User: The target is the Mlp-like protein from Thalictrum thalictroides.

Target sequence: MAAAESNKLDIATDVKCPPHKFYEMLKYTLHHLPLAFPETFKTTEILEGDGESVGTIRLWTYVLPGTTEVLSCKEKVEVIDDENMWIVCKVLEGDLLDQYQHFQIKIHVIPQNEGCSVKWTVEYGKCSEGISDPHHYLDLFVMNNNKLDAYIASKA

Starting minibinder: SSEDDADMLIYYMLGRQELLNAMVTGDDSPEIRELKEKNEKVFEKHPQIKAEFEKRLEARKAAQ

This is the structural model for those sequences.
Amino acid sequence: MAAAESNKLDIATDVKCPPHKFYEMLKYTLHHLPLAFPETFKTTEILEGDGESVGTIRLWTYVLPGTTEVLSCKEKVEVIDDENMWIVCKVLEGDLLDQYQHFQIKIHVIPQNEGCSVKWTVEYGKCSEGISDPHHYLDLFVMNNNKLDAYIASKA
Amino acid sequence: SSEDDADMLIYYMLGRQELLNAMVTGDDSPEIRELKEKNEKVFEKHPQIKAEFEKRLEARKAAQ
Repeated sequence: MAAAESNKLDIATDVKCPPHKFYEMLKYTLHHLPLAFPETFKTTEILEGDGESVGTIRLWTYVLPGTTEVLSCKEKVEVIDDENMWIVCKVLEGDLLDQYQHFQIKIHVIPQNEGCSVKWTVEYGKCSEGISDPHHYLDLFVMNNNKLDAYIASKA
Repeated sequence: SSEDDADMLIYYMLGRQELLNAMVTGDDSPEIRELKEKNEKVFEKHPQIKAEFEKRLEARKAAQ
């Protein structure tokens, strides 16, 4: 039995939103995304926990950029670090585990002089050497951030 | 319209903690009045969001 390989990809996007507001949105209200962006996020259900704490388990159904297939993912909140403004979620079940042996997402809100930088890191193992790196998930995260930031800018 | 709904939801998502804090402290500044007014529409349209918010508000007040 081979040990799981671990790979890391990241991407950062700048947003105009104040860092604490963006972080609090990620921490407390992310499960409302299907109401705001139903073309991308179809459903979110809190299966365990209060939705705001470590140990929360959420079930998502969603569509990746440029596709039409509805996928599902069950994820658990493993870390909430309010001081550093990062959150870590681990995928427990879902379509992406057909390709990846493990998959963990870290979201880090980094203050800037104006607004913040939001850094998305995925840490993953591939089920086989032929599996592509998960750029399509980074694309989803970036697209969602850009949509949120555009709405904020249009209303300022 | 569906764009108006998304705008209202994003406004709530970004301001929810500020609204919660203001209702605990009794802040009645013009900025908070506007926040309350805009979020009344969200609560009217989405009763489950209202119920969730009120549950959290009650928990915060009980912890005072």

All structures and binding outcomes here are computed, and none has been checked by experiment.

Is the Q17D candidate predicted to strengthen or weaken binding?

Reply: It is predicted to weaken it, so the starting design remains the parent. Q17, in the binder's first helix, rests against target E24 and Y28. Aspartate keeps those neighbors but puts a negative charge beside E24. Repulsion may contribute, as may the loss of glutamine's amide.

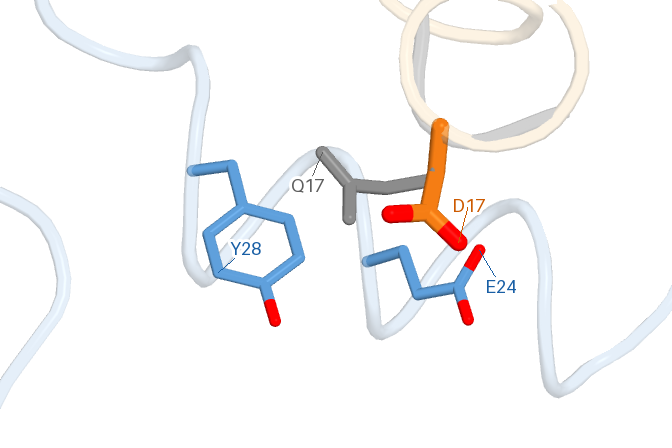
Q17D beside target E24 and Y28, with the old side chain gray, the new one orange and target residues blue. The close-ups each come from a single predicted structure, whose polar contacts are dashed; the text follows the consensus of the predictions, so the two can differ.

User: I'm tempted to drop R16K+E52K. Would I miss a better predicted binder?

Reply: No, drop it; predicted binding falls sharply. In the parent, binder R16 touches target T29 and forms a salt bridge with target E52. The binder's own E52, in the third helix, hydrogen-bonds to target H31 and H32. The candidate has no reliable placement, and neither mutation can be singled out.

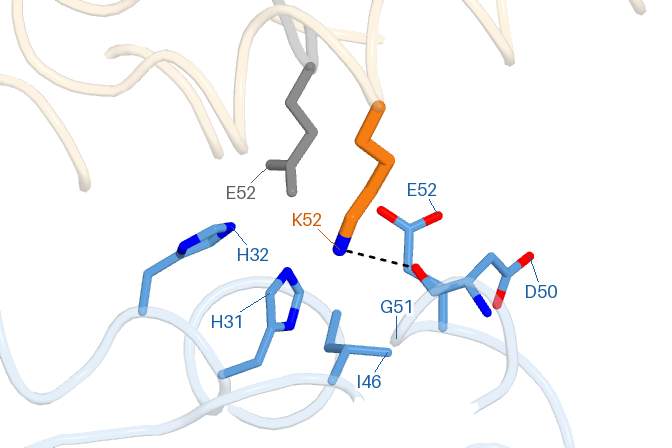
Binder E52K, with target H31, H32, D50 and E52.

User: Is predicted binding preserved, improved or reduced following A6K?

Reply: Greatly reduced. Binder A6 nestles against target A36 and Y151, whereas lysine finds no lasting contact. The binder shifts, pulling its I10 off target F37 and L148 and its D7 off Y151. A long, charged side chain probably cannot fit where alanine does.

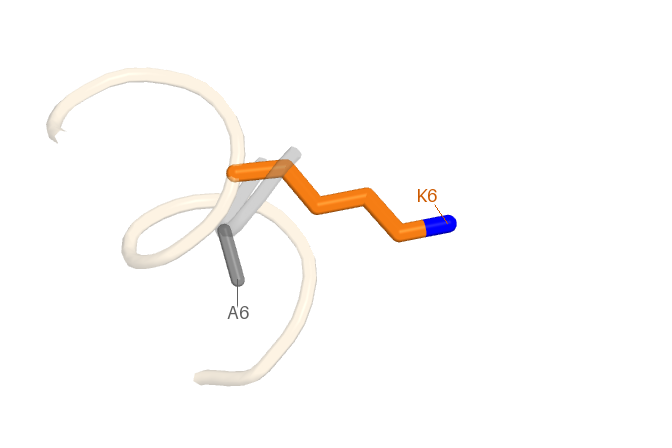
A6K, with the old binder laid onto the new pose and no target residue close enough to draw.

User: Should H46F strengthen or weaken binding in the model?

Reply: It is predicted to strengthen it, and this candidate becomes the parent. H46, in a binder loop, leans on target L35. Phenylalanine only grazes that leucine, and binder M13 loses its backbone hydrogen bond to target T29, so the contacts don't explain the gain.

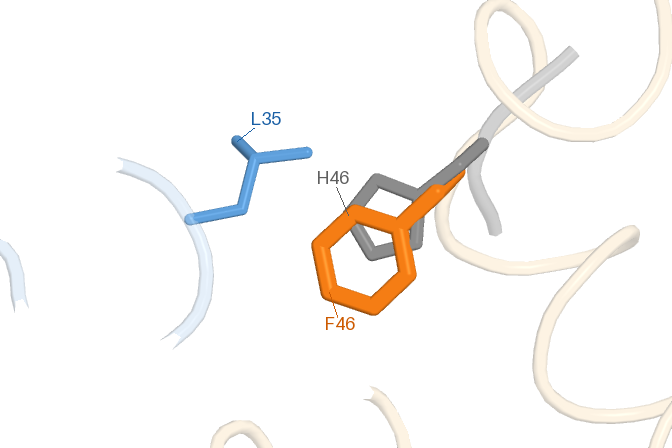
H46F beside target L35.

User: Would skipping R56K mean missing a predicted improvement?

Reply: No, it is expected to bind about the same, and the parent stays. R56, in the binder's third helix, hydrogen-bonds to the backbone of target D50 and forms a salt bridge with target E52. Lysine does both, suggesting that either long, positive side chain suits this acidic loop.

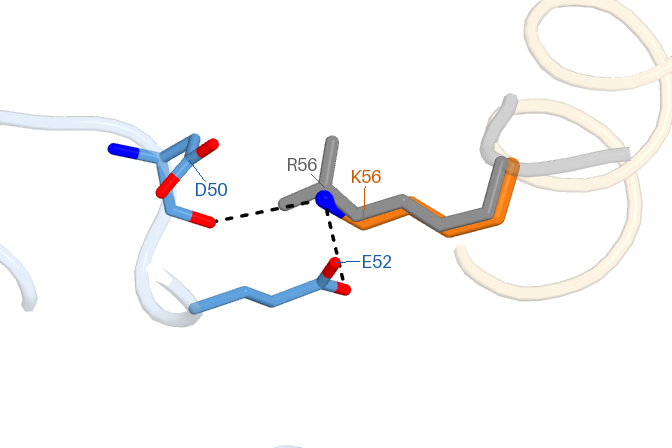
R56K with target D50 and E52.

User: Does Q17M preserve, improve or reduce predicted binding?

Reply: It reduces it. Methionine lies against target E24 and Y28 just as glutamine does, and binder R56 even gains a salt bridge to target D50, so the contacts offer no clear cause. Since both an acidic and a nonpolar replacement do worse, the site may prefer a neutral, polar group.

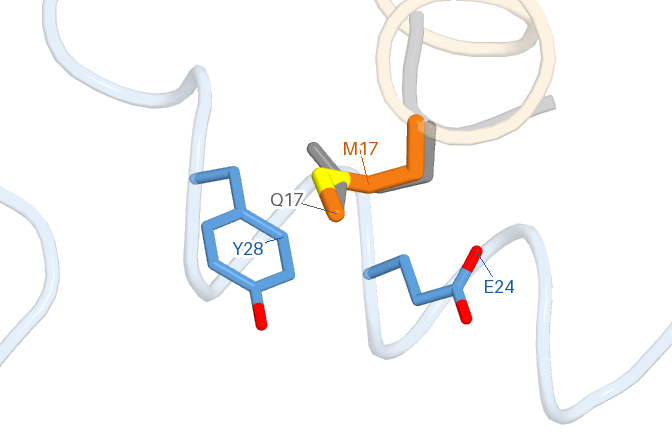
Q17M with target E24 and Y28.

User: Is L14A expected to strengthen or weaken binding?

Reply: Neither; predicted binding stays about the same, and the parent is kept. Binder L14 touches target M25, Y151 and I152, while alanine reaches only M25. The salt bridge from binder E18 to target K21 also disappears. Apparently neither it nor leucine's bulk is essential.

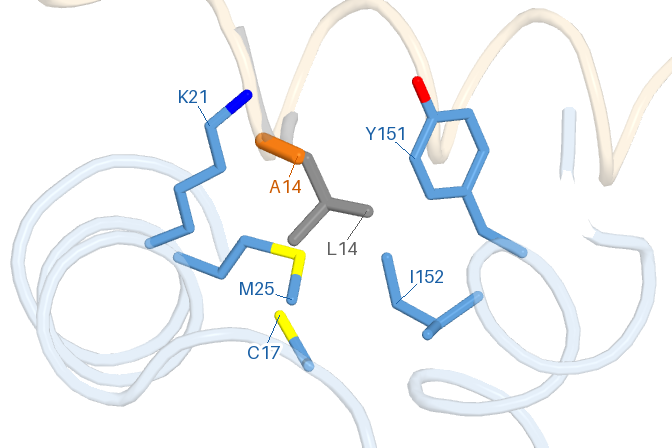
L14A with target K21, M25, Y151 and I152.

User: If I leave out Y12D, do I lose a better predicted binder?

Reply: No, computed binding is far worse. Y12, in the binder's first helix, rests on target H32, but with aspartate the complex cannot be modelled with confidence. A short, charged group may be unwelcome here, and aspartate's poor fit to helices could also matter.

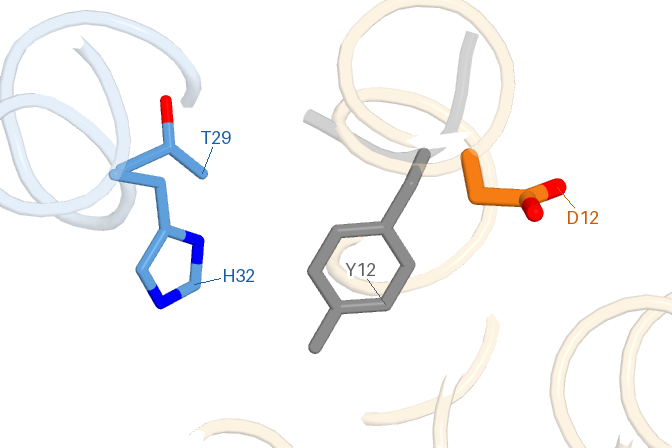
Y12D near target T29 and H32.

User: Is predicted binding preserved, improved or reduced with L14Y+E18R?

Reply: Sharply reduced. The parent's L14 meets target M25, Y151 and I152, and its E18 pairs with target K21, but the candidate has no dependable pose. Tyrosine might crowd the site, or arginine might repel K21; the two effects can't be separated.

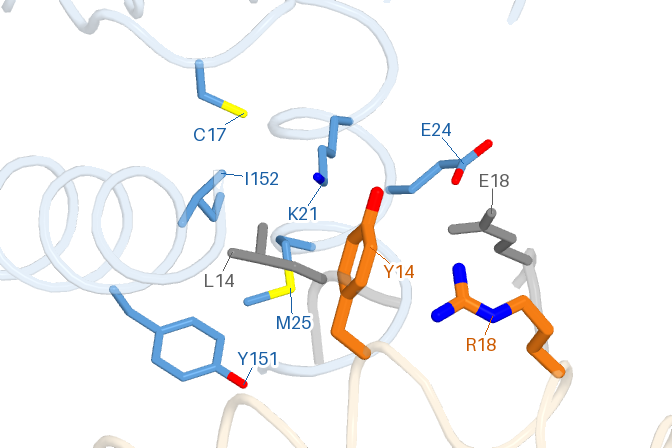
L14Y+E18R with target K21, M25, Y151 and I152.

User: Do the predictions have I10M+Y12F strengthening or weakening binding?

Reply: Weakening it. At binder position 10, methionine keeps isoleucine's contacts with target F37, L148 and Y151. At position 12, phenylalanine still meets target H32. Losing isoleucine's branched shape or tyrosine's hydroxyl could matter, but the contacts reveal no culprit.

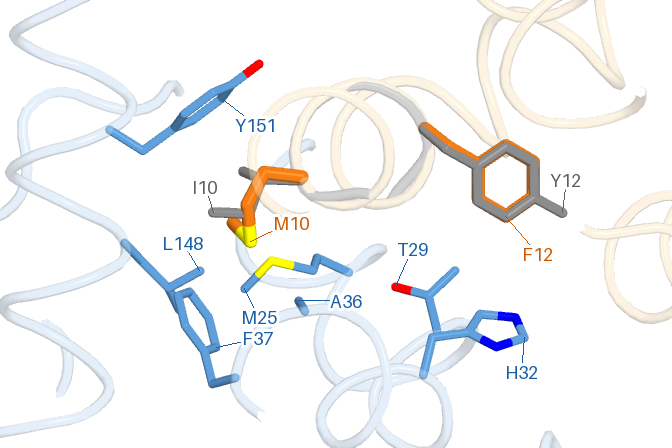
I10M+Y12F with target H32, F37, L148 and Y151.

User: I'm inclined to drop Q48N. Would that discard a predicted gain?

Reply: No, modelled binding declines steeply. Q48, in the binder's third helix, only brushes target L35, yet the asparagine candidate has no trustworthy placement. So faint a contact doesn't account for that. Asparagine is less suited to helices and may disturb the binder itself.

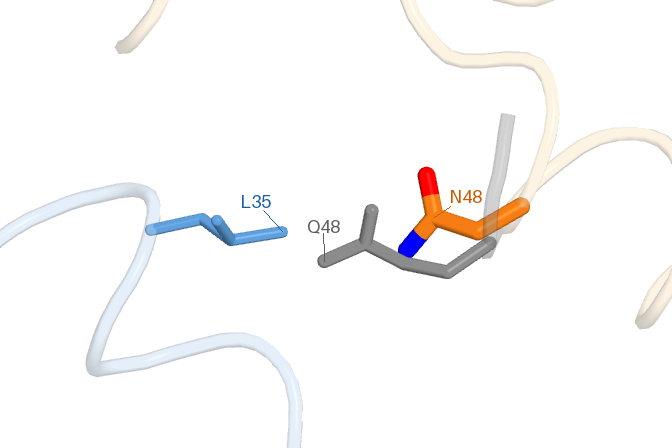
Q48N near target L35.

User: Does L9F leave predicted binding preserved, improved or reduced?

Reply: Reduced, by a wide margin. Phenylalanine touches target L35 and A36, as the binder's leucine does, but binder Y12 loses contact with target H32. The ring may be too bulky to let the first helix settle closely.

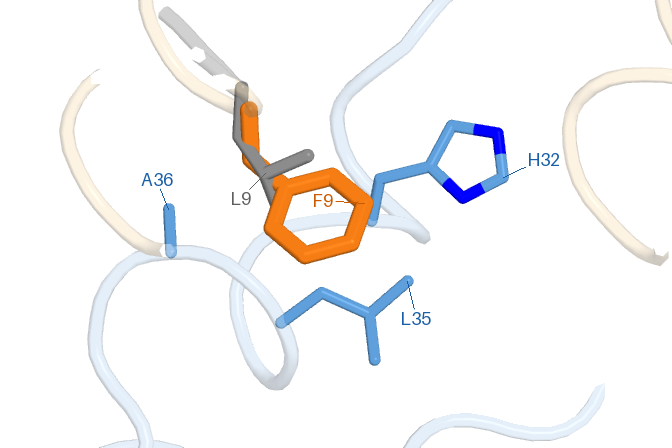
L9F with target H32, L35 and A36.

User: Is K38A+R56Q predicted to strengthen or weaken binding?

Reply: It is predicted to weaken it. Position 38, in the binder's second helix, has no persistent target contact either way. Q56 gives up arginine's hydrogen bond to target D50 and salt bridge to target E52, and binder Y12 leaves target H32. The lost positive charge at 56 is a plausible cause, though K38A may contribute.

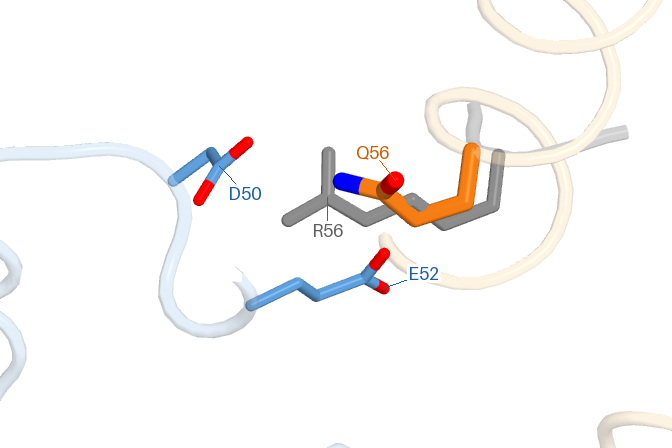
R56Q with target D50 and E52.

User: Could I drop D7E without missing a better predicted binder?

Reply: No, keep it; predicted binding improves, and it joins H46F in the new parent. Both acids at binder position 7 lie against target Y151, but with glutamate, binder M13 regains its backbone hydrogen bond to target T29. Glutamate's longer reach and greater helix preference may seat the first helix better.

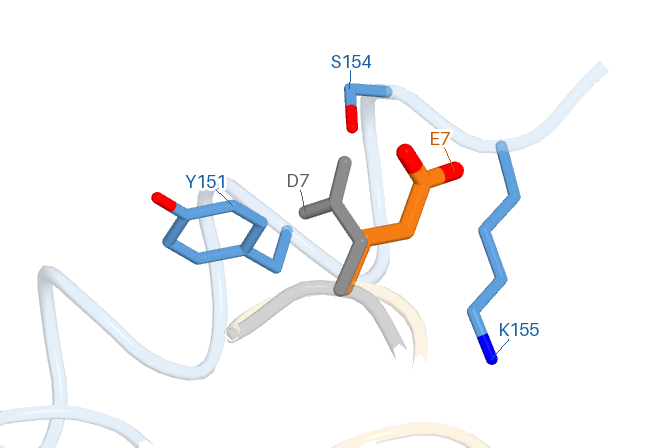
D7E with target Y151, S154 and K155.

User: Is computed binding preserved, improved or reduced following L9I+R16Y?

Reply: Improved, and both mutations pass into the parent. Binder I9 keeps leucine's contacts with target L35 and A36 and adds H32, which binder Y12 releases. Y16 lies against target Y28 and T29 as arginine does, without the salt bridge to target E52. Binder R56 gains a hydrogen bond to the backbone of Y28. Snugger packing may outweigh the lost charge pair, but neither mutation can be credited alone.

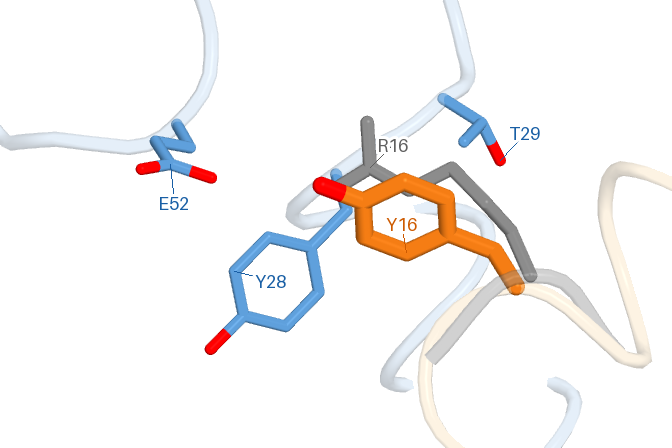
R16Y with target Y28, T29 and E52.

User: Is L14E expected to strengthen or weaken binding?

Reply: Neither; predicted binding is about level, so the parent stands. Glutamate keeps leucine's contact with target I152 but loses M25. Binder I10 picks up I152, while binder M13 loses target L30, H32 and its hydrogen bond to T29. As with alanine, position 14 seems tolerant.

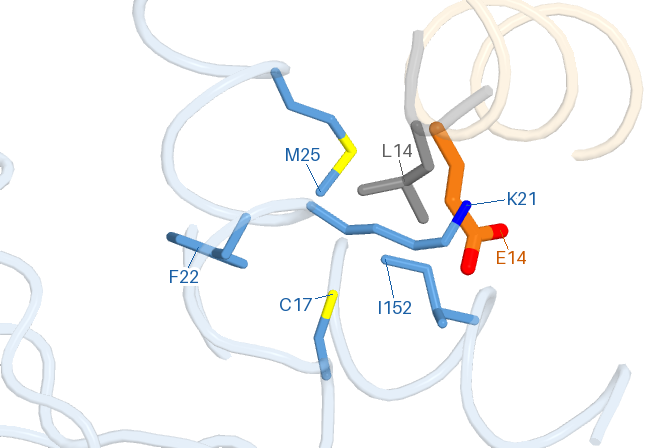
L14E with target K21, M25 and I152.

User: Which design comes out best overall?

Reply: The one carrying D7E+L9I+R16Y+H46F. Its interface is modelled with confidence, and its predicted binding is far better than the starting design's.

Final sequence: SSEDDAEMIIYYMLGYQELLNAMVTGDDSPEIRELKEKNEKVFEKFPQIKAEFEKRLEARKAAQ

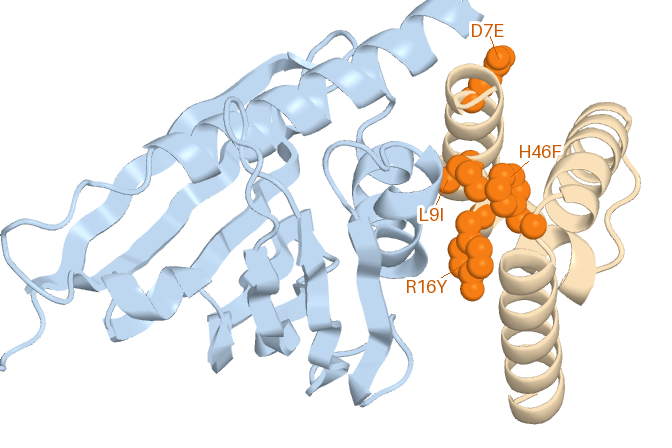
The final complex, with the target pale blue, the binder pale orange and side chains that differ from the start as orange spheres.

User: What does this target want from a binder?

Reply: The predictions favor a first helix with closely fitted nonpolar side chains: small A6 against target A36 and Y151, I9 against H32, L35 and A36, and I10 against F37, L148 and Y151. Binder M13 lies among target M25, T29, L30, H32 and L33, though no candidate varies it. Around these, the models prefer glutamate at 7, neutral, polar glutamine at 17, and tyrosine at 16 when paired with I9. Position 14 accepts alanine or glutamate.

In the third helix, binder I49 rests on target H32 and L35, and binder E52 hydrogen-bonds to H31 and H32. A positive side chain at 56 appears to suit target D50 and E52. Phenylalanine is favored at loop position 46, for reasons the contacts leave open.

The predictions argue against lysine at binder position 6, phenylalanine at 9, aspartate at 12, aspartate or methionine at 17, and asparagine at 48. They also disfavor R16K+E52K, L14Y+E18R, I10M+Y12F and K38A+R56Q, each judged only as a pair.